User: The target is a PIN domain-containing protein from Verrucomicrobiota: MATYLADTNLLLRLADPASPQHPIATQALAGLLARSDEVYLTPQNFIEFWAVATRPVNANGFGWTSERTAKEVAELQERFPLLPDSPEIFTRWQELVKQLPIHGKRVHDARLVAVSQAHAMEHLITFNTSDFVAFGSVVSLIDPHSLVNAPGE

The starting nanobody, numbered sequentially along its chain, is: QVQLQESGGGLVQAGGSLRLSCAASGNIKHIIWQGWYRQAPGKERELVAGITFFGYTLYADSVKGRFTISRDNAKNTVYLQMNSLKPEDTAVYYCAVKLGYKTAPGEYSGYWGQGTQVTVSS

In silico complex, binder last:
Amino acid sequence: MATYLADTNLLLRLADPASPQHPIATQALAGLLARSDEVYLTPQNFIEFWAVATRPVNANGFGWTSERTAKEVAELQERFPLLPDSPEIFTRWQELVKQLPIHGKRVHDARLVAVSQAHAMEHLITFNTSDFVAFGSVVSLIDPHSLVNAPGE
Amino acid sequence: QVQLQESGGGLVQAGGSLRLSCAASGNIKHIIWQGWYRQAPGKERELVAGITFFGYTLYADSVKGRFTISRDNAKNTVYLQMNSLKPEDTAVYYCAVKLGYKTAPGEYSGYWGQGTQVTVSS
Repeated sequence: MATYLADTNLLLRLADPASPQHPIATQALAGLLARSDEVYLTPQNFIEFWAVATRPVNANGFGWTSERTAKEVAELQERFPLLPDSPEIFTRWQELVKQLPIHGKRVHDARLVAVSQAHAMEHLITFNTSDFVAFGSVVSLIDPHSLVNAPGE
Repeated sequence: QVQLQESGGGLVQAGGSLRLSCAASGNIKHIIWQGWYRQAPGKERELVAGITFFGYTLYADSVKGRFTISRDNAKNTVYLQMNSLKPEDTAVYYCAVKLGYKTAPGEYSGYWGQGTQVTVSS
């Protein structure tokens, strides 16, 4: 039994059947559930999900109304356990951004790593492992593709 | 509490078919996973088939093309249709359900049935 913190892009691909990564996201999640592995979310996931979901389609969003987005977020909250924010997360985030070459919007990725550390998550699952390279010494990164290519391969 | 009632096991000739059922009752809000597992004598329990809340189905390689999982949400029941049965399919088959209302790390609400014996004679 292993614990996984989800990056928001996993949730976005699950919510978007038209995405080429949707089949990979659904298969990776099924594999984790079959093994009794646990997938956790954090408030940052929902904030980022809402931002993309309500963004216009021509700006690479889903174009959803706030009402639809609230319904979809509520379904995620009923399905996945939540790791709460805490003051420790901010302290850990500061240490990360001081010690590693973190620039621009990568500071948001650093916050997700800080959540993983504060809650002692074993893995962080993300489609964007390249965005987390600077964190490779402090977090175990799992690409959803690696979960669908079963250990027997 | 959640209770799982398995049925449909039994003795069958090789090449035959069986249909297993698993009815869930009790406090069963927000199921995220329903699965069938099996354990043969001297072996570890292994996944046979499962279905996520999103409707994705997963099968062990040894049963692909022969077994089909389906569910009836109105009855909170999952089915395993087992065709072209082989002696190596002989095992105790267990239903498992996971609920998604846990709120803390290291907590989960996973439930197992008591198991139903499937015996495939040559």

Expert: All structures and outcomes here come from computation, with no experimental test behind them.

User: The first trial changes the binder's F to D at position 53, L to T at position 58 and G to Q at position 100. In CDR2, F53 rests on target R79 and L58 on A30, while G100 in CDR3 grazes target E78, R79 and F80. What happens?

Expert: The trial comes out far behind the start in the prediction, with no reliable pose to inspect. Replacing hydrophobic groups with polar ones may cost too much buried surface. The start remains the running best.

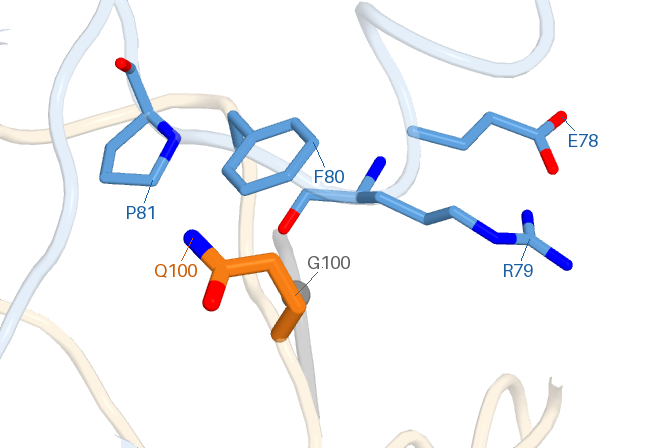
G to Q at position 100 beside target E78, R79, F80 and P81, with old side chains gray, new ones orange and target residues blue. Dashes in these pictures mark polar contacts in a single prediction; a bond that most other predictions lack is treated as absent in the text.

User: What about L to N at position 58, Y to I at position 101 and T to I at position 103? L58 meets target A30, Y101 brushes E78, and T103 has no lasting partner.

Expert: This set is computed to be strongly unfavorable and is dropped. I101 reaches target F80 and P81, but I103 finds nothing and N58 only skims A30 and A34. Binder L47 and Y56 lose their hold on those alanines too, so a loosened grip on that helix may be responsible.

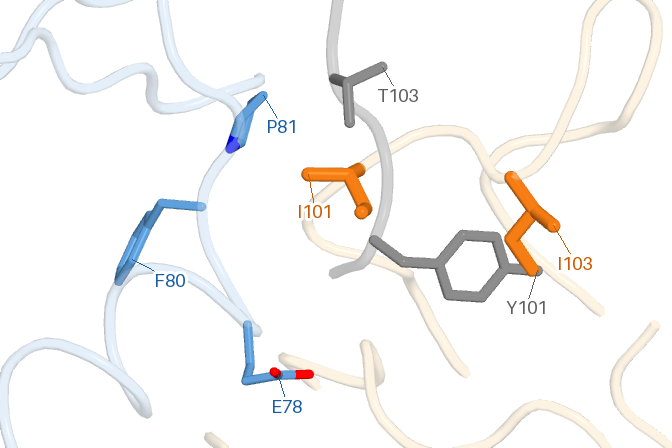
Y to I at position 101 and T to I at position 103, with target E78, F80 and P81.

User: Next come I to E at position 32, G to E at position 100 and E to Y at position 107. I32 in CDR1 lies against target L33 and R79, G100 grazes the stretch from E78 to F80, and E107 makes no consistent contact.

Expert: They are predicted to destabilize the complex severely and are discarded. No dependable pose emerges, but putting carboxylates near hydrophobic L33 and acidic E78 on the target is plausibly costly.

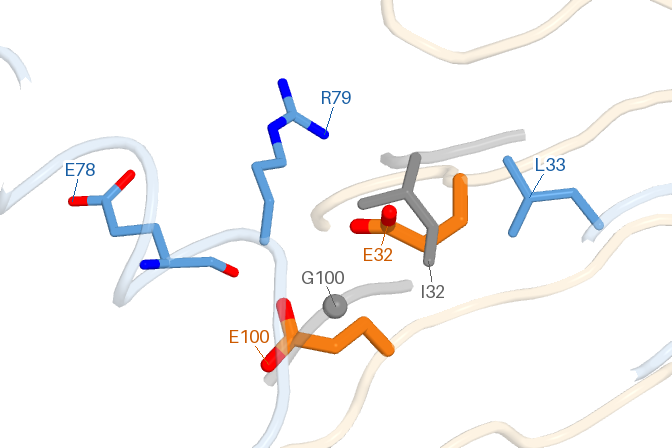
I to E at position 32 and G to E at position 100, with target L33, E78 and R79.

User: And H to N at position 30, F to N at position 53 and G to K at position 106? H30 hydrogen-bonds to target E78, F53 leans on R79, and G106 has no regular partner.

Expert: The start stays, as this trial is predicted to weaken binding greatly. N30 still touches target E78 but without the hydrogen bond, N53 still meets R79, and K106 only skims E38 and Y40. Losing both that bond and an aromatic ring may explain it.

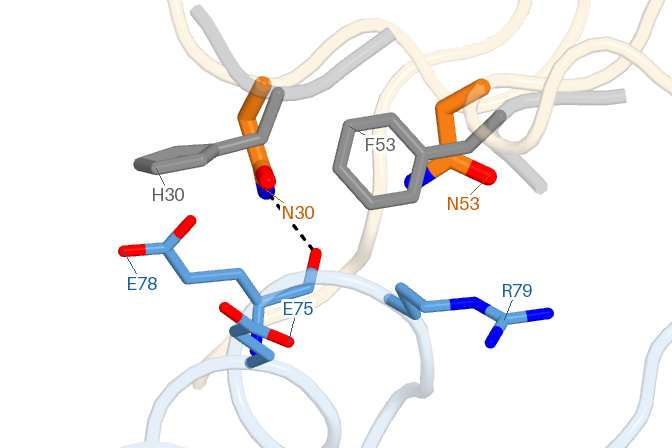
H to N at position 30 and F to N at position 53, with target E75, E78 and R79.

User: Suppose we change F to W at position 53 and G to L at position 100. F53 contacts target R79, and G100 lightly touches E78, R79 and F80.

Expert: The pair comes out ahead in the prediction and becomes the running best. W53 spans target L29, L33, R79 and F80, while L100 settles against the stretch from E78 to P81. The backbone of binder I31 also gains a hydrogen bond to R79. Both larger side chains probably bury more nonpolar surface, though their shares cannot be separated.

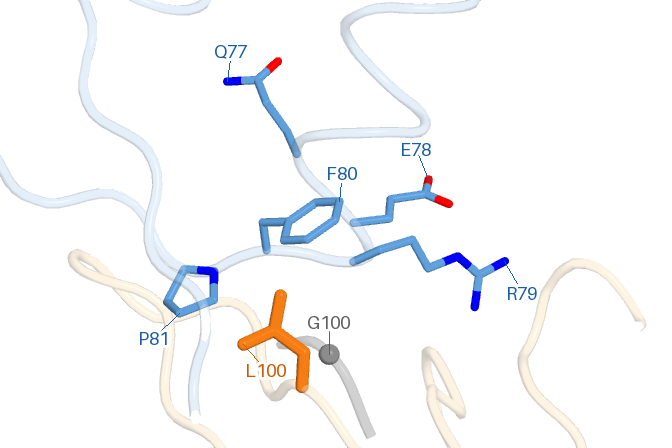
G to L at position 100, with target Q77, E78, R79, F80 and P81.

User: On that design, how do K to R at position 102, E to S at position 107 and G to T at position 110 fare? K102 touches target E78, and the other two have no stable partners.

Expert: The prediction is essentially unchanged, so none is kept. R102 loses target E78, S107 brushes E38, Y40 and P81, and T110 stays free. Small gains and losses elsewhere seem to cancel.

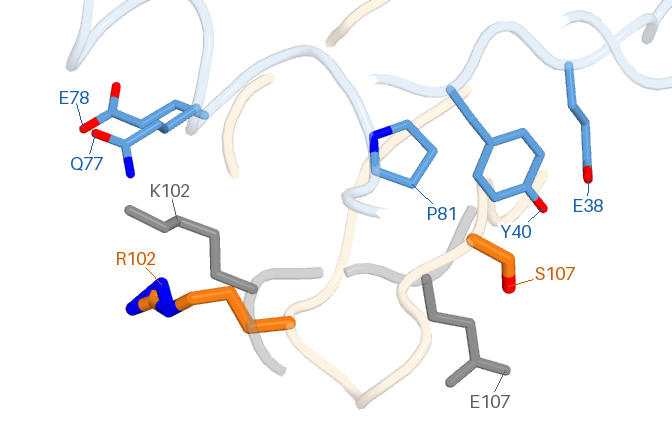
K to R at position 102 and E to S at position 107, with target E38, Y40, Q77, E78 and P81.

User: Now take H to G at position 30, K to T at position 98 and Y to W at position 108. H30 touches target E78, and K98 hydrogen-bonds to the D37 backbone. Y108 lies on target E38 and P81 and bonds to the V39 backbone.

Expert: The computed result is about level, and the running best stands. W108 covers a wider patch, including target L33 and F80, and bonds to the R79 backbone. G30 hardly reaches E78 and T98 loses its partner, which may offset the larger ring.

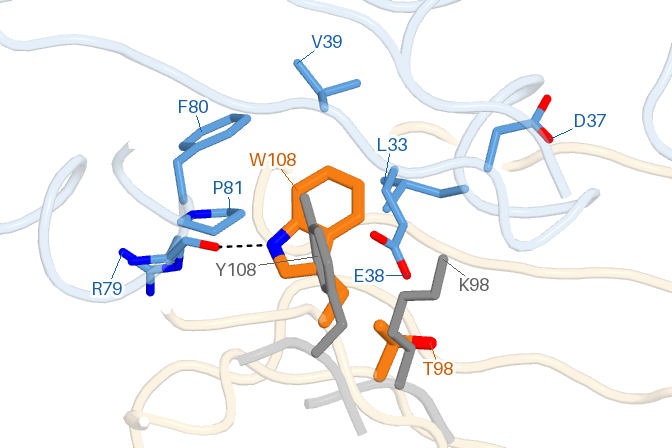
Y to W at position 108 and K to T at position 98, with target L33, D37, E38, V39, R79, F80 and P81.

User: What of F to H at position 54, L to F at position 58 and L to Q at position 100? F54 sits against target T26 and L29, L58 skims A30, G31 and A34, and L100 covers E78 to P81.

Expert: These are computed to be highly unfavorable and are left out. With no trustworthy pose, the cause is uncertain, but more polar groups at 54 and 100 may suit these nonpolar contacts poorly.

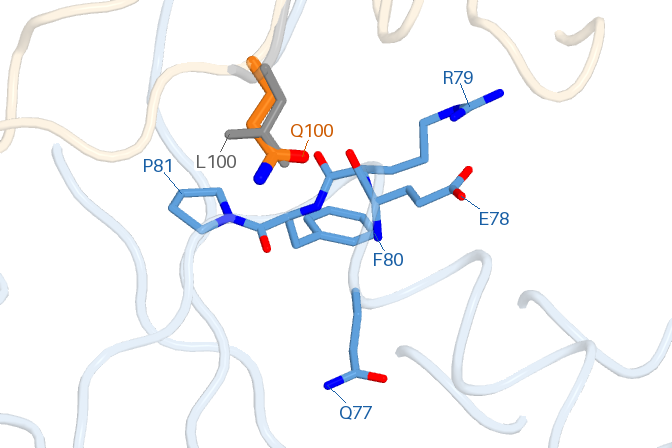
L to Q at position 100, with target Q77, E78, R79, F80 and P81.

User: Consider I to Y at position 32, L to F at position 100 and P to K at position 105. I32 contacts target L33 and R79, L100 lies along E78 to P81, and P105 grazes L82.

Expert: In the prediction this falls far behind, so it is dropped. Both rings retain the old partners, Y32 adds hydrogen bonds to the backbone of target R79 and F80, and K105 pairs backbone to backbone with L82. The contacts do not explain the loss.

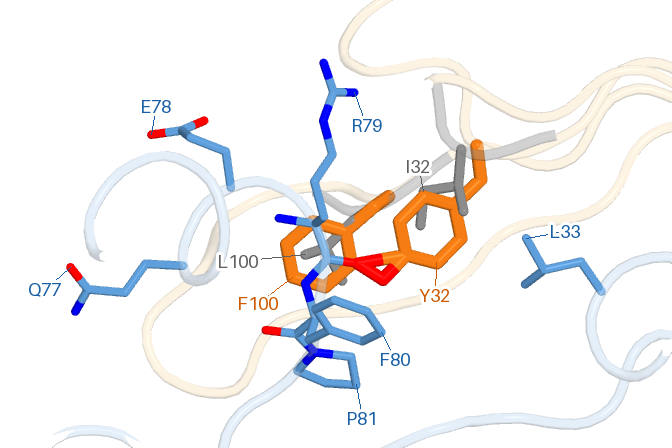
L to F at position 100 and I to Y at position 32, with target L33 and Q77 through P81.

User: How about W to S at position 33, W to D at position 53 and L to I at position 100? W33 rests on target L33 and A34, W53 on L29, L33, R79 and F80, and L100 on E78 to P81.

Expert: Predicted binding hardly changes, and the running best is retained. The pose shifts: S33 hydrogen-bonds to the target's L33 backbone, D53 forms a salt bridge with R79, and I100 touches R79 and P81. Polar contacts seem to compensate in this arrangement, so tryptophan is not the only workable choice at 53.

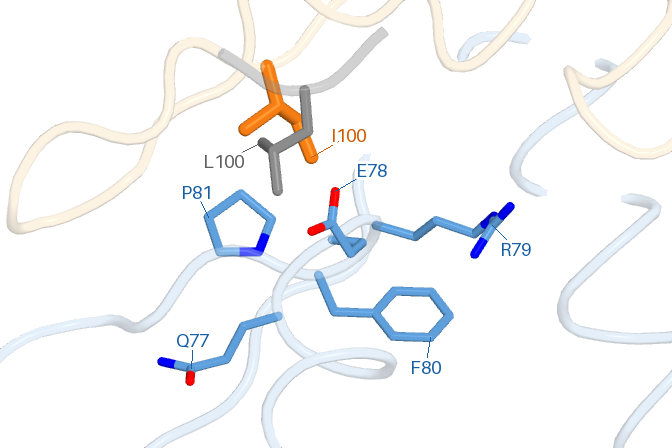
L to I at position 100, with target Q77, E78, R79, F80 and P81.

User: Next are L to I at position 58, L to F at position 100 and G to I at position 106. L58 skims target A30, G31 and A34, L100 covers E78 to P81, and G106 brushes P81 and L82.

Expert: The combination is predicted to destabilize the complex and is set aside. I58 meets target A30, F100 keeps the leucine's partners, and I106 rests on P81 and L82. Binder L47 loses A34 and K102 loses E78, but no clear cause stands out.

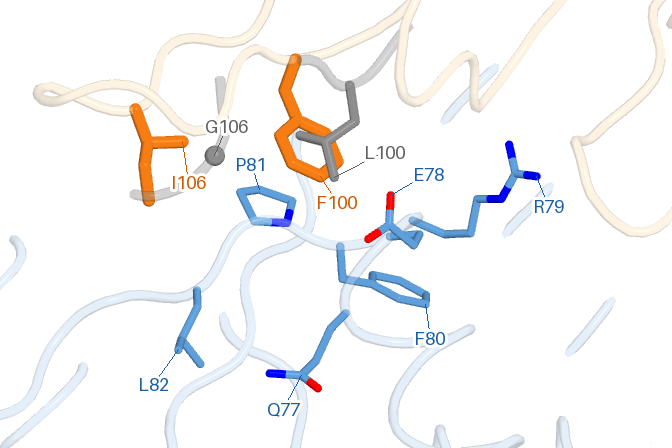
L to F at position 100 and G to I at position 106, with target Q77 through L82.

User: What follows from K to I at position 98, G to Q at position 106 and G to T at position 110? K98 bonds to the target's D37 backbone, G106 grazes P81 and L82, and G110 has no settled contact.

Expert: This trial is predicted to strengthen binding, and all three mutations enter the running best. I98 meets target L33, Q106 lies on P81 and hydrogen-bonds to the L82 backbone, and T110 brushes S36. Binder Y108 also gains a bond to the R79 backbone. Nonpolar cover for L33 and better anchoring of CDR3 probably contribute together.

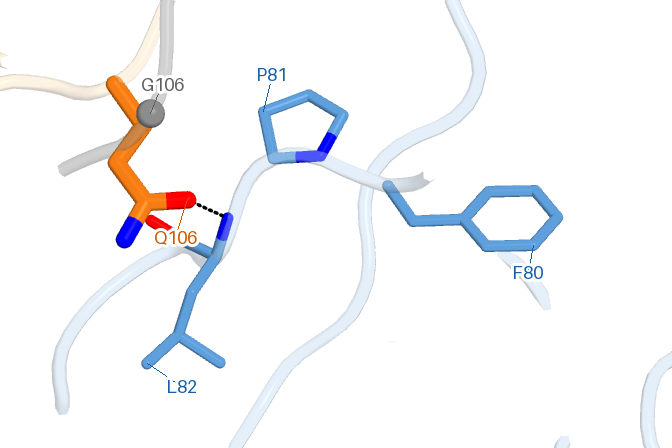
G to Q at position 106, with target F80, P81 and L82.

User: From there, what about Y to R at position 108 and T to G at position 110? Y108 contacts target E38, V39 and P81 and bonds to the V39 and R79 backbones, while T110 brushes S36.

Expert: The pair is computed to be unfavorable and is not adopted. R108 makes a salt bridge with target E38 and bonds to the D37 backbone, but gives up V39, R79 and P81. G110 loses touch with the target. An exposed charge pair probably cannot replace the ring's broad contact.

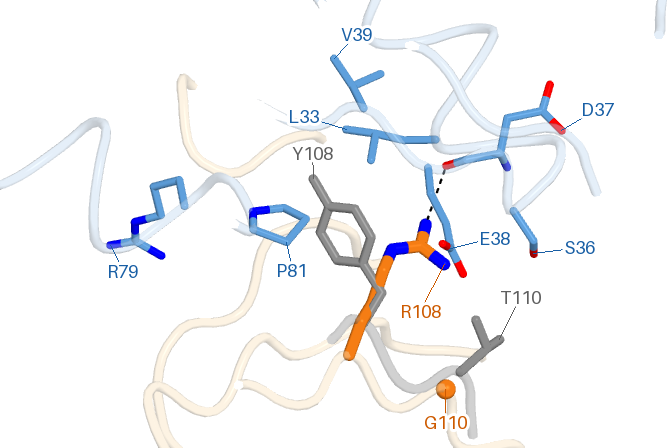
Y to R at position 108 and T to G at position 110, with target L33, S36 through V39, R79 and P81.

User: And H to L at position 30, I to F at position 31 and L to F at position 58? H30 touches target E78, the I31 backbone bonds to R79, and L58 meets A30 and P151.

Expert: This comes out behind in the prediction, leaving the running best in place. L30 and F31 preserve the old contacts, while F58 trades target A30 for A34. Binder W33 loses A30 and Y37 loses its bond to the A34 backbone, suggesting that added bulk disturbs the fit against this helix.

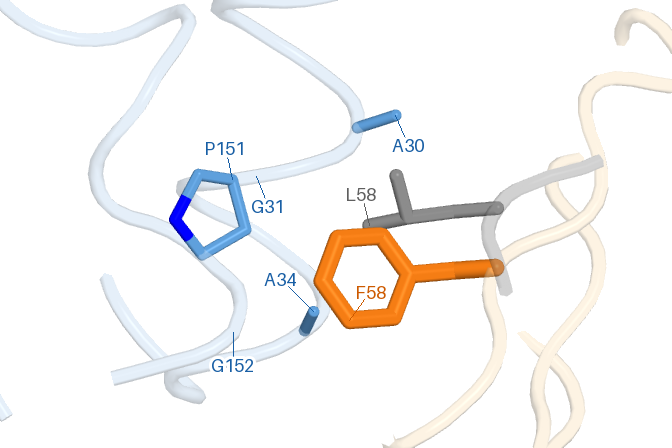
L to F at position 58, with target A30, G31, A34, P151 and G152.

User: Take Y to W at position 56 and L to T at position 100. Y56 lies on target Q27 and A30, and L100 along E78 to P81.

Expert: These mutations are predicted to weaken binding and are not kept. W56 leaves target A30 and contacts P23, T26 and Q27. T100 touches P81 and bonds to the E78 and R79 backbones, while binder Y108 loses its bond to R79. The new hydrogen bonds may not repay the lost nonpolar contact.

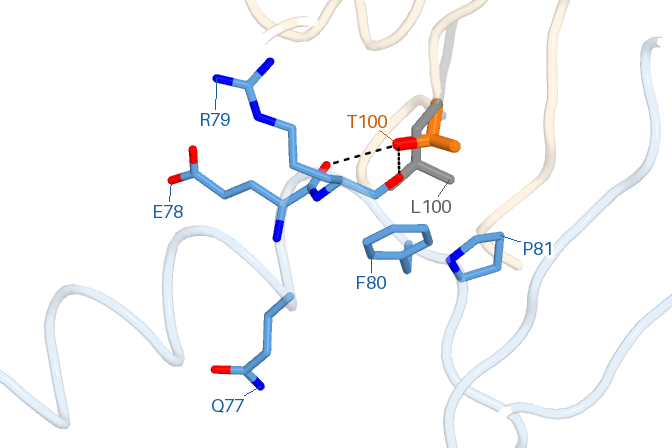
L to T at position 100, with target Q77, E78, R79, F80 and P81.

User: What happens with I to Y at position 32, T to R at position 52 and Y to L at position 56? I32 contacts target L33 and R79, T52 meets A30, and Y56 meets Q27 and A30.

Expert: The set is computed to be very unfavorable and is discarded. No credible pose forms, so crowding of the target helix by the larger Y32 and R52 is only a possible explanation.

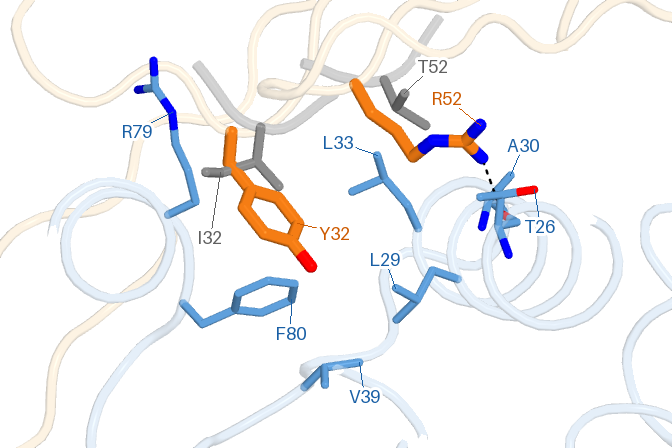
I to Y at position 32 and T to R at position 52, with target T26, L29, A30, L33, V39, R79 and F80.

User: How do W to F at position 33, Y to R at position 56 and L to F at position 100 compare? W33 covers target A30, L33 and A34, Y56 meets Q27 and A30, and L100 spans E78 to P81.

Expert: They are predicted to destabilize the complex markedly, so the running best holds. F33 retains only target A34, R56 moves to P23 and hydrogen-bonds to T26, and F100 keeps the same partners. Binder I31 and Y108 lose their bonds to R79. Those losses and the reduced cover of A30 and L33 are likely contributors.

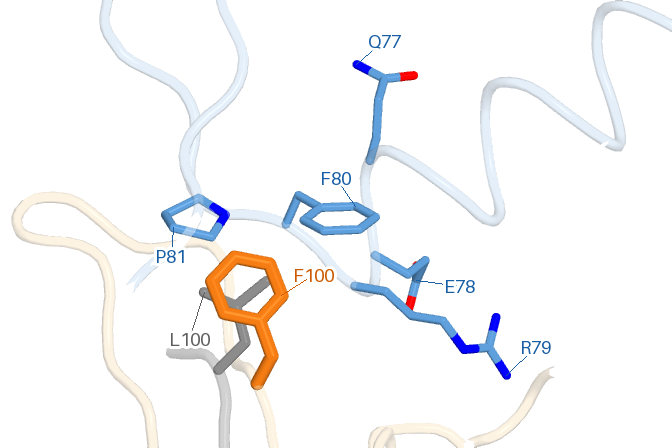
L to F at position 100, with target Q77, E78, R79, F80 and P81.

User: Now consider T to V at position 52, E to S at position 107 and Y to W at position 108. T52 touches target A30 and E107 grazes P81. Y108 contacts target E38, V39 and P81 and bonds to the V39 and R79 backbones.

Expert: This trial is predicted to stabilize the complex and becomes the running best. V52 reaches target L33 as well as A30, and S107 skims Y40 and P81. W108 adds side-chain contact with L33, R79 and F80 and keeps the R79 backbone bond, while binder T110 now bonds to S36. Fuller burial of L33 probably helps, though S107 and W108 each appeared in an earlier neutral trial, so the benefit may depend on the combination.

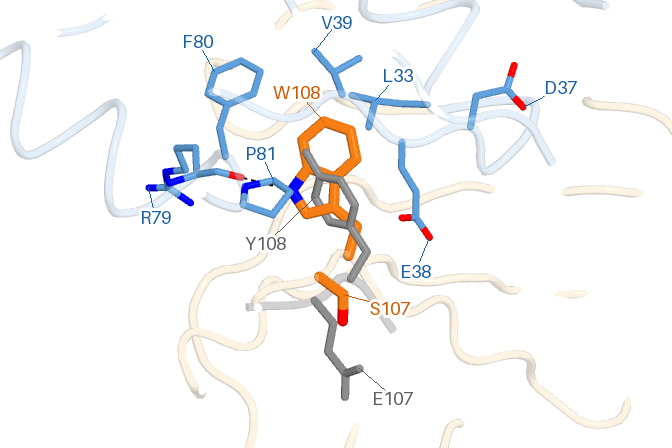
Y to W at position 108 and E to S at position 107, with target L33, D37, E38, V39, R79, F80 and P81.

User: Which design is best overall, and what does this target want from a binder?

Expert: The best carries V52, W53, I98, L100, Q106, S107, W108 and T110. It comes out far ahead of the start in the prediction, with a confidently modelled interface: QVQLQESGGGLVQAGGSLRLSCAASGNIKHIIWQGWYRQAPGKERELVAGIVWFGYTLYADSVKGRFTISRDNAKNTVYLQMNSLKPEDTAVYYCAVILLYKTAPQSWSTYWGQGTQVTVSS

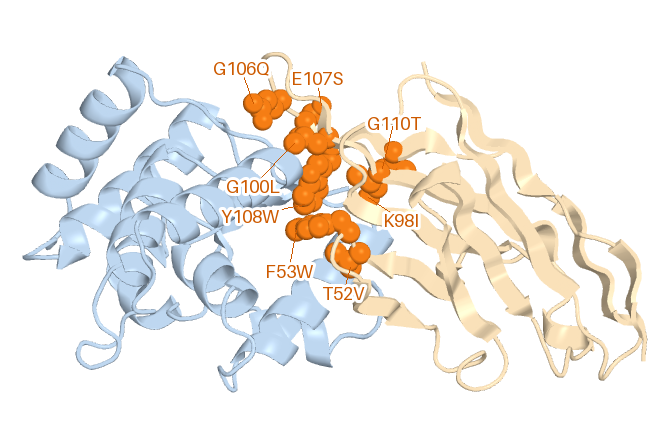
The whole final complex, with the target pale blue, the binder pale orange and side chains that differ from the start as orange spheres.

The predictions favor nonpolar cover over the target helix bearing L29, A30, L33 and A34. The binder supplies compact aliphatic side chains at 32, 52, 58 and 98 and aromatic ones at 33, 53, 54 and 56, with framework Y37 and L47 meeting A34. Along target E78 to P81, leucine at 100 and a large ring at 108 are favored, with W108 bridging to L33 and the E38 and V39 strand.

Polar contacts complete the modelled interface: binder H30 and K102 engage target E78, the I31 backbone and W108 bond to R79, Q106 bonds to the L82 backbone, and T110 to S36.

The predictions discourage combinations with glutamate or tyrosine at 32, arginine at 52 or 108, replacements for Y56 or L58, and polar residues or phenylalanine at 100. Every trial changes several positions, so these preferences are inferred from groups of mutations.